The target is bacterial Endonuclease III.

Target sequence: MTREKVREEPDLRKSERARIILNELKKLYPDAGCTLDFTSPLELLIATQLAAQCTDARVNIVTKDLFKKYPNVEAYAAADLQELEKDIRSTGFFRNKAKNIKECCTRLLTHYNGKVPGNMEDLLSLPGVGRKTANVVLSTVFSKPGVIVDTHCTRLSNRLGLTKSTNPDIIEKDLMKLLPQSEWANFSHRLVYHGRAVCQARKPKCDICGIRSYCTYYKKAIK

Starting binder sequence: NEKEALQKFLIPFNELAEEGFTFEELRKFLEEMRKRFKDNPKIKEVIEKMIKKAEELMEKNGGGDPKKSLDELLIFVMDGFEKMFEILEEEEQ

Predicted complex (target, then binder):
Amino acid sequence: MTREKVREEPDLRKSERARIILNELKKLYPDAGCTLDFTSPLELLIATQLAAQCTDARVNIVTKDLFKKYPNVEAYAAADLQELEKDIRSTGFFRNKAKNIKECCTRLLTHYNGKVPGNMEDLLSLPGVGRKTANVVLSTVFSKPGVIVDTHCTRLSNRLGLTKSTNPDIIEKDLMKLLPQSEWANFSHRLVYHGRAVCQARKPKCDICGIRSYCTYYKKAIK
Amino acid sequence: NEKEALQKFLIPFNELAEEGFTFEELRKFLEEMRKRFKDNPKIKEVIEKMIKKAEELMEKNGGGDPKKSLDELLIFVMDGFEKMFEILEEEEQ
């Protein structure tokens, strides 16, 4: 009576849906990538820290002048804290951001010869740098694949039924199991693009969503 | 606890900031925050200043939502969040 359970409908559906969603997002957003402006690993590290609780668009406005005023790690480490606070104020949470940036750059000088390290452990040792920031830096400027879990990734991966967790570390692991390693960073970027344009938090535009046929949120909405 | 509650308000705030908002939408968001923190006078005062700022900018613009005034309000609200977190950090000590 017992048959081989090579395939469970929920697991096969999730894994199969993940591959279909991946391929459809690649068609929709072929040029998806990091939307922060930068010219160096340091500039990306700073911009990503400023992007906490802030839009990439606003960060790019701020960094246009910021990166000219502070051209290297030494300039940030030696910065007057109150002046740095003023320079980044419009990104919000600017007192903590300024403190973290200054301390981060001091640690880069004292522990990493003034260079942004290209591995997870060393990046996580930096003040104000979590897994999301580290994965952005590693995947963007060190060619090391990673899943970038932001609010878009969290919302869309849950709506699509690819995870049941709201914990970023668990979401990261869940998506890594479903996707080829070569696709982790770009899938994350495509979720950002889709989350901005279509699958918005307050009112998802499911009527124009090109992946709604594979979305558990949408299937529940039309019942 | 109040610190965790305040952190949860950051999610819908950042959604408003990214997706775009009207003065009325942000004002309604601030009213929800005021209701949640009604029993903390220091936090309530910060929120009430944000609501007053929103109302002043709404009146100044004759009911329109000019981008510069919305950006000014957004920055003011972000400063207010930082002040509220500072207050809650001190109360935990």

All structures and effects below come from computational prediction, and real binding may differ.

## Step 1: Position 19

Problem: In the binder's first helix, Glu19 lies against target Gln200, hydrogen-bonds to the Ala201 backbone and forms a salt bridge with Arg202. What does p.Glu19Gln do?

Solution: It is predicted to impair binding. Gln19 hydrogen-bonds to target Gln200 but gives up the other two partners, and binder Gly20 loses its backbone bond to Arg202. The missing charge probably matters. The starting sequence remains the working design.

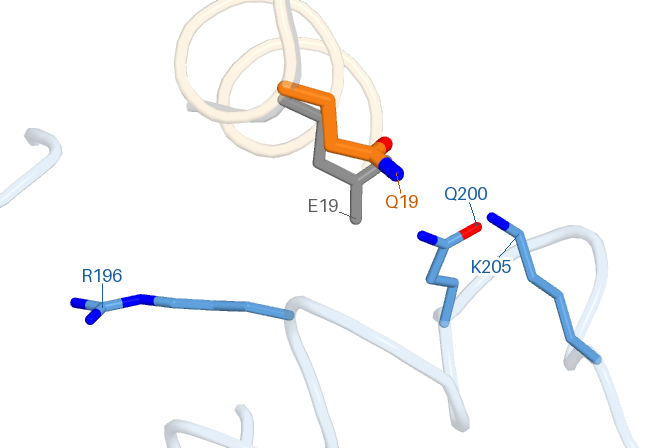
Target Arg196, Gln200 and Lys205 (blue) appear with p.Glu19Gln, the old side chain (gray) overlaid on the new pose (orange side chain). Here and below, any dashes link polar atoms that lie close in one sampled model; a bond that most other predictions lack is treated as absent in the text.

## Step 2: Position 12

Problem: Binder Pro12, also in helix 1, makes no lasting contact with the target. Can p.Pro12Glu matter?

Solution: The edit is expected to help and is carried forward. Glu12 has no stable partner either, but binder Glu15 gains a salt bridge with target Arg155, and binder Asn14 now bonds to the backbone of target Gln53, while a few other contacts lapse. Proline lacks a backbone NH, so replacing it may let the helix settle better.

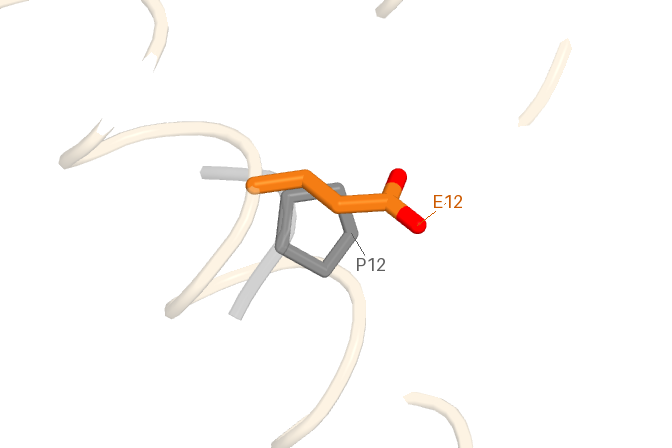
The site of p.Pro12Glu, with no target residue near enough to show.

## Step 3: Position 10

Problem: Leu10 in binder helix 1 rests against target Gln53 and Phe93. How does p.Leu10Pro fare?

Solution: This is a predicted loss, and Leu10 stays. Pro10 keeps the contact with target Phe93 but not Gln53. Its short ring covers less surface and probably strains the helix.

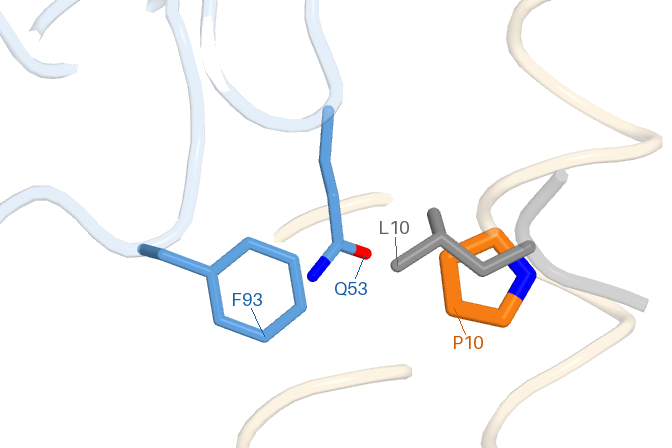
p.Leu10Pro beside target Gln53 and Phe93.

## Step 4: Positions 7, 15 and 85

Problem: In binder helix 1, Gln7 grazes target Gln53, while Glu15 pairs with Arg155 and touches Ala201. In helix 4, Phe85 leans on target Phe93. What follows from p.Gln7Tyr, p.Glu15Tyr and p.Phe85Ala together?

Solution: The variant is predicted to bind more weakly and is dropped. Tyr7 still only brushes target Gln53, Tyr15 lies against Thr151, Arg155 and Ala201 without a salt bridge, and Ala85 hardly reaches Phe93. Lost charge pairing or lost hydrophobic contact could be responsible.

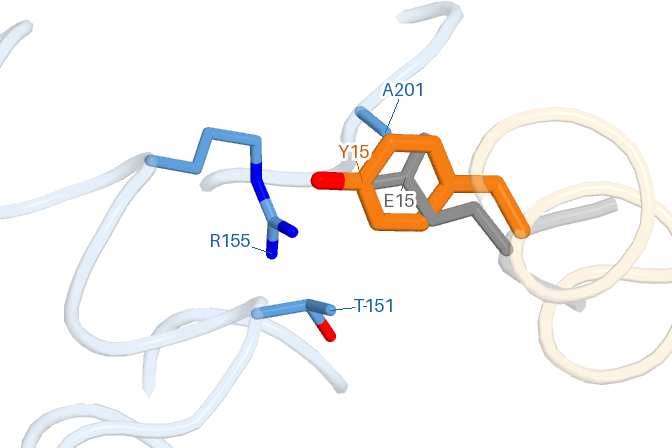
p.Glu15Tyr with target Thr151, Arg155 and Ala201.

## Step 5: Position 9

Problem: Binder Phe9, in helix 1, has no regular partner on the target. What comes of adding a hydroxyl with p.Phe9Tyr?

Solution: The edit is predicted to be neutral. Tyr9 does not engage the target either, which probably explains the indifference. The working design keeps Phe9.

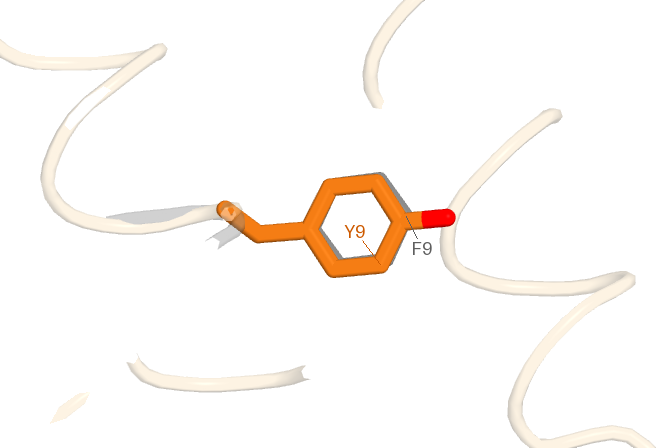
The site of p.Phe9Tyr, with no target residue close enough to draw.

## Step 6: Positions 15, 25 and 71

Problem: Binder Glu15 pairs with target Arg155, Glu25 in helix 2 currently has no firm contact, and Asp71 in helix 4 pairs with target Arg58. What is the effect of p.Glu15Asn, p.Glu25Leu and p.Asp71Asn?

Solution: Together they are expected to hurt, and none is kept. Asn15 retains only target Ala201, Leu25 skims Arg202, and Asn71 holds Arg58 through a hydrogen bond instead of a salt bridge. Removing three negative charges near an arginine-rich surface is a plausible cause, though no single edit can be blamed.

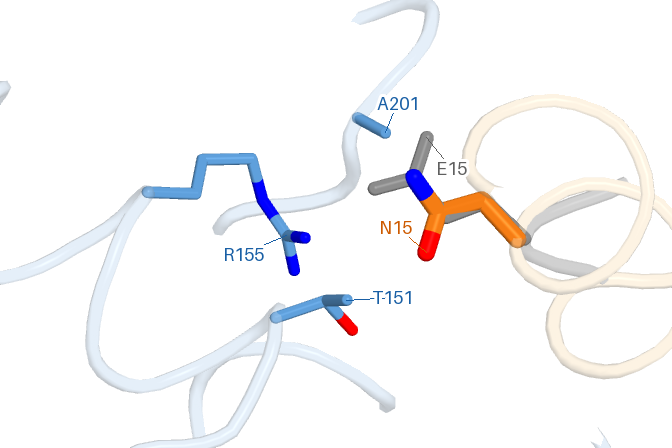
p.Glu15Asn near target Thr151, Arg155 and Ala201.

## Step 7: Position 15

Problem: Binder Glu15 still pairs with target Arg155 and touches Ala201. What does p.Glu15Tyr do on its own?

Solution: Alone, it is predicted to be deleterious, so Glu15 stays. Tyr15 contacts target Thr151, Arg155 and Ala201 and even hydrogen-bonds to Arg155. The bulky ring apparently cannot make up for the salt bridge, and it may account for some of the loss in step 4.

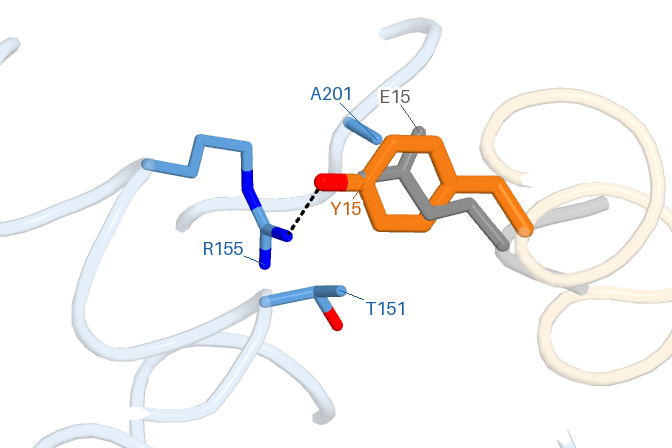
The single edit p.Glu15Tyr facing target Thr151, Arg155 and Ala201.

## Step 8: Position 74

Problem: Leu74 in binder helix 4 makes no consistent contact with the target. How does the larger side chain of p.Leu74Tyr fit?

Solution: It is predicted to improve binding and joins the working design. Tyr74 nestles against target Cys54, Thr55 and Arg58 and hydrogen-bonds to the Thr55 backbone. Binder Ile11, Asn14 and Glu18 also gain contacts. Tyrosine seems to span a gap that leucine could not, with a polar tip to anchor it.

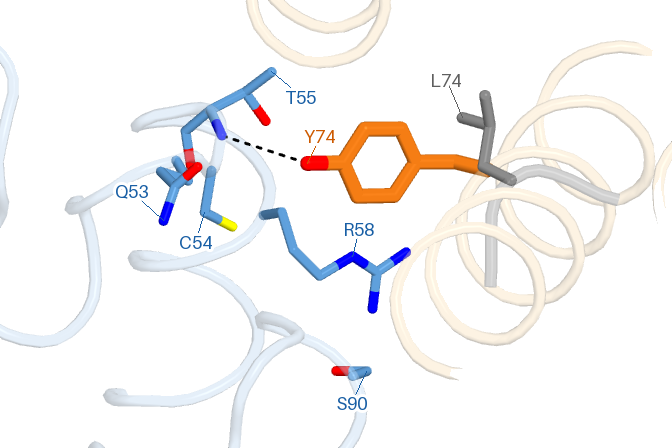
p.Leu74Tyr among target Gln53, Cys54, Thr55, Arg58 and Ser90.

## Step 9: Positions 12, 15 and 79

Problem: Binder Glu12 now pairs with target Arg202, Glu15 with Arg155 (also bonding to Thr151), and Asp79 in helix 4 with Arg89. What happens with p.Glu12Lys, p.Glu15Met and p.Asp79Phe?

Solution: The predicted loss is large, and the set is discarded. Lys12 puts a positive charge beside target Arg202, Met15 only brushes its neighbours, and Phe79 merely rests on Arg89. The broken salt bridges and new repulsion probably add up, in unknown shares.

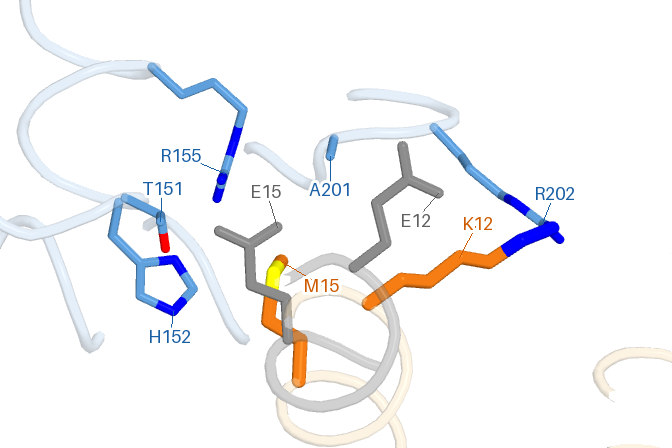
p.Glu15Met and p.Glu12Lys with target Thr151, His152, Arg155, Ala201 and Arg202.

## Step 10: Position 29

Problem: Phe29 in binder helix 2 makes only glancing contact with target Arg202. Does p.Phe29Tyr alter anything?

Solution: Binding is expected to stay about the same, and Phe29 remains. Tyr29 has no persistent target contact, while binder Leu16 comes to rest on Arg202. Position 29 appears to be peripheral.

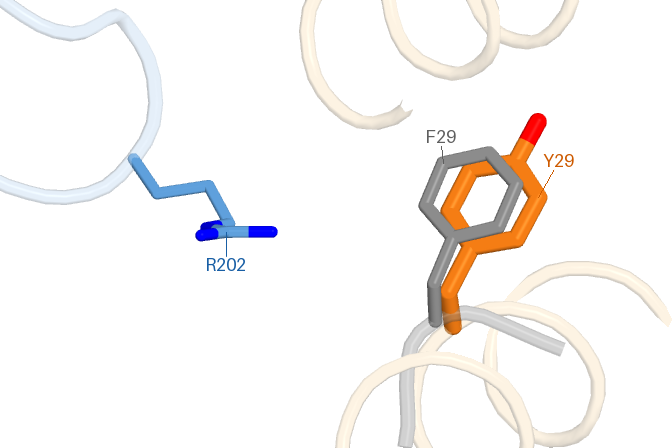
p.Phe29Tyr and target Arg202.

## Step 11: Position 85

Problem: Binder Phe85 sits against target Phe93. What results from exchanging its ring for a branched chain in p.Phe85Leu?

Solution: No appreciable change in binding is predicted. Leu85 still meets target Phe93, suggesting that a sizeable hydrophobic group suffices without being aromatic. The working design retains Phe85.

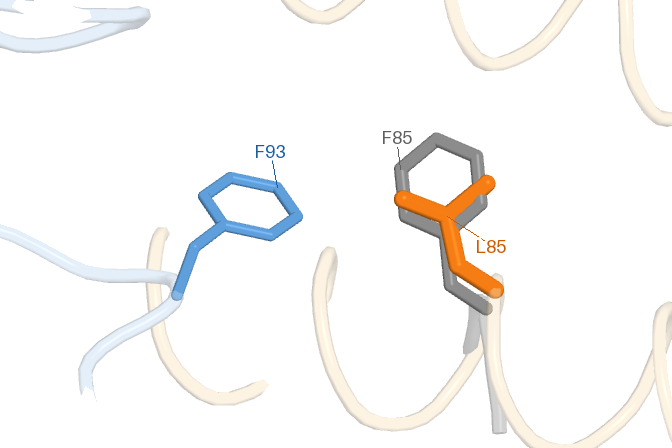
p.Phe85Leu next to target Phe93.

## Step 12: Positions 11, 61 and 78

Problem: Binder Ile11 in helix 1 touches target Thr151, Asn61 in helix 3 has no target partner, and Met78 in helix 4 touches target Phe93. How do p.Ile11Asp, p.Asn61Ser and p.Met78Leu fare together?

Solution: The variant is predicted to bind more tightly, and all three edits are carried forward. Asp11 stays against target Thr151, Ser61 remains out of contact, and Leu78 settles on Thr91 and Gly92. Leucine may fit that surface better, or aspartate may suit the basic surroundings, but their contributions cannot be separated.

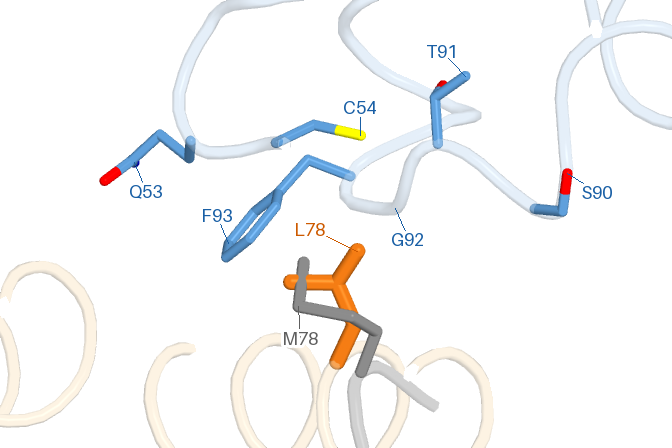
p.Met78Leu with target Gln53, Cys54 and Ser90 through Phe93.

## Step 13: Position 29

Problem: Binder Phe29 again just grazes target Arg202. What does a negative charge from p.Phe29Glu bring?

Solution: The predicted effect is neutral, and the edit is not adopted. Glu29 forms a salt bridge with target Arg202, but binder Glu12 and Glu32 lose theirs. The arginine seems simply to trade partners.

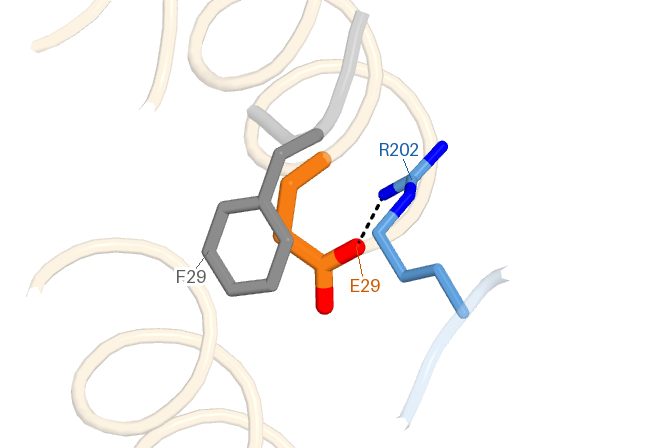
p.Phe29Glu alongside target Arg202.

## Step 14: Position 74

Problem: Binder Tyr74 lies against target Thr55 and Arg58 and bonds to the Thr55 backbone. What happens when p.Tyr74Phe removes its hydroxyl?

Solution: This is predicted to impair binding greatly, so Tyr74 stays. Phe74 touches the same two target residues but cannot make the hydrogen bond. That bond is therefore the likely source of much of the gain in step 8.

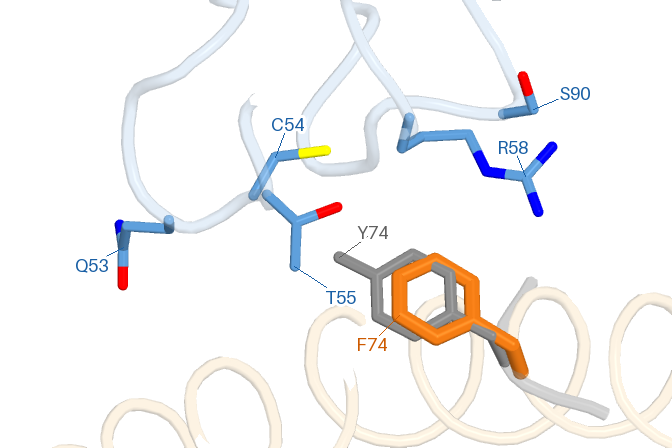
p.Tyr74Phe amid target Gln53, Cys54, Thr55, Arg58 and Ser90.

## Step 15: Position 15

Problem: Binder Glu15 bonds to target Thr151, touches His152 and pairs with Arg155. How does p.Glu15His compare?

Solution: It is expected neither to help nor to hurt, and Glu15 is retained. His15 hydrogen-bonds to both target Thr151 and Arg155 and still touches His152. Charge thus seems dispensable if a side chain engages both polar partners, which tyrosine, asparagine and methionine did not do in earlier backgrounds.

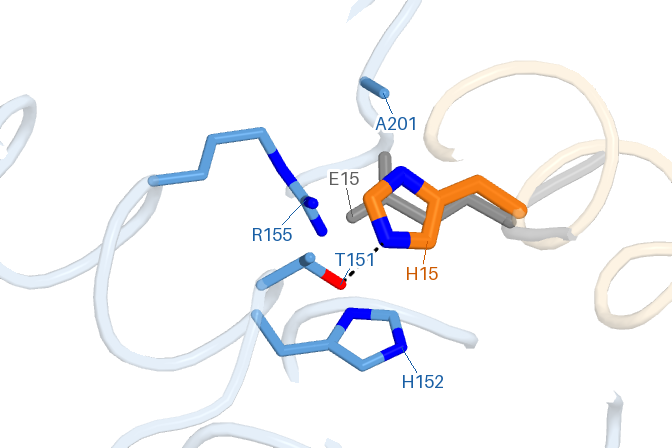
p.Glu15His with target Thr151, His152, Arg155 and Ala201.

## Step 16: Position 78

Problem: Binder Leu78 covers target Thr91 and Gly92. What does p.Leu78Lys do there?

Solution: It is predicted to be strongly deleterious and is set aside. Lys78 leaves those residues and bonds to the backbone of target Gln53. Binder Asn14 shifts from that backbone to the Gln53 side chain, and binder Gln7 loses its bond to Gln53. A charge in this hydrophobic position probably costs packing and disturbs the neighbouring bonds.

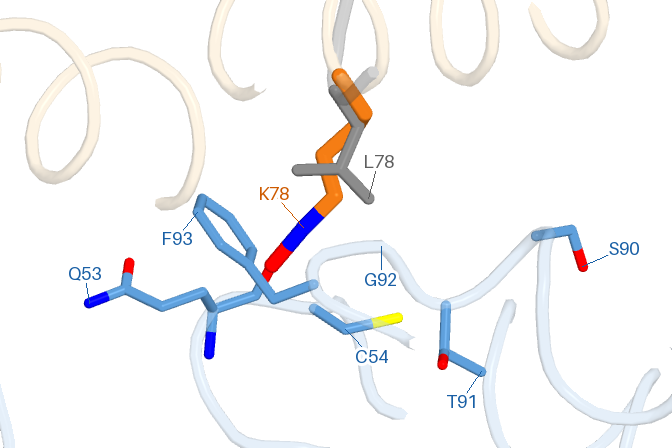
p.Leu78Lys near target Gln53, Cys54 and Ser90 through Phe93.

## Step 17: Position 16

Problem: Leu16 in binder helix 1 rests on target Arg202. What is the effect of trimming it with p.Leu16Ala?

Solution: Predicted binding is essentially unchanged. Ala16 no longer reaches the target, so the leucine contact seems to contribute little. Leu16 stays in the working design.

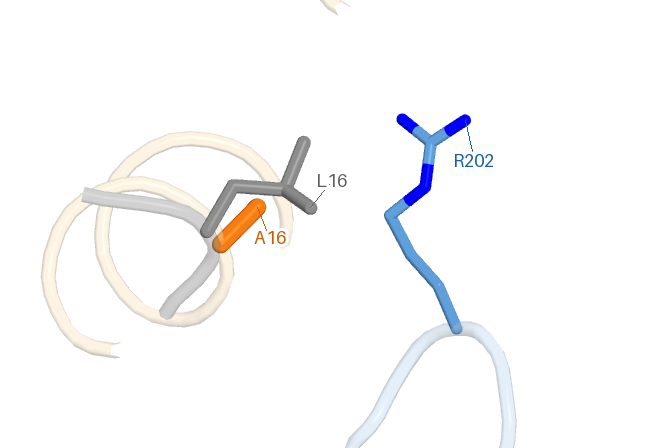
p.Leu16Ala opposite target Arg202.

## What the predictions favor

The best design is that of step 12, carrying p.Ile11Asp, p.Pro12Glu, p.Asn61Ser, p.Leu74Tyr and p.Met78Leu. It is predicted to bind much more tightly than the start, with a confidently modelled interface.

Final binder sequence: NEKEALQKFLDEFNELAEEGFTFEELRKFLEEMRKRFKDNPKIKEVIEKMIKKAEELMEKSGGGDPKKSLDELYIFVLDGFEKMFEILEEEEQ

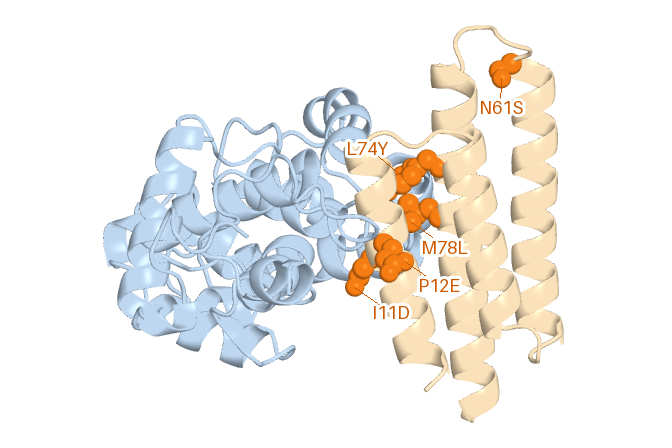
The final complex, with the target pale blue, the binder pale orange and the side chains changed from the start as orange spheres.

Binder helices 1 and 4 carry most of the interface. The predictions favor tyrosine at 74, whose hydroxyl reaches the target Thr55 backbone, and an uncharged, hydrophobic side chain such as leucine at 78, over target Thr91 and Gly92. Target Phe93 is well served by Leu10 and by phenylalanine or leucine at 85.

Around these, the predictions favor acidic binder residues facing the target's arginines: Glu12 toward Arg202, Glu15 toward Arg155, Asp71 toward Arg58 and the untested Glu18 toward Arg196. Histidine can stand in at 15, and glutamate is preferred to glutamine at 19. Binder positions 9, 16 and 29 tolerate the substitutions tried.

The predictions argue against proline at binder positions 10 and 12, tyrosine at 15, phenylalanine at 74, lysine at 78, and stripping several negative charges from the face that meets this basic surface.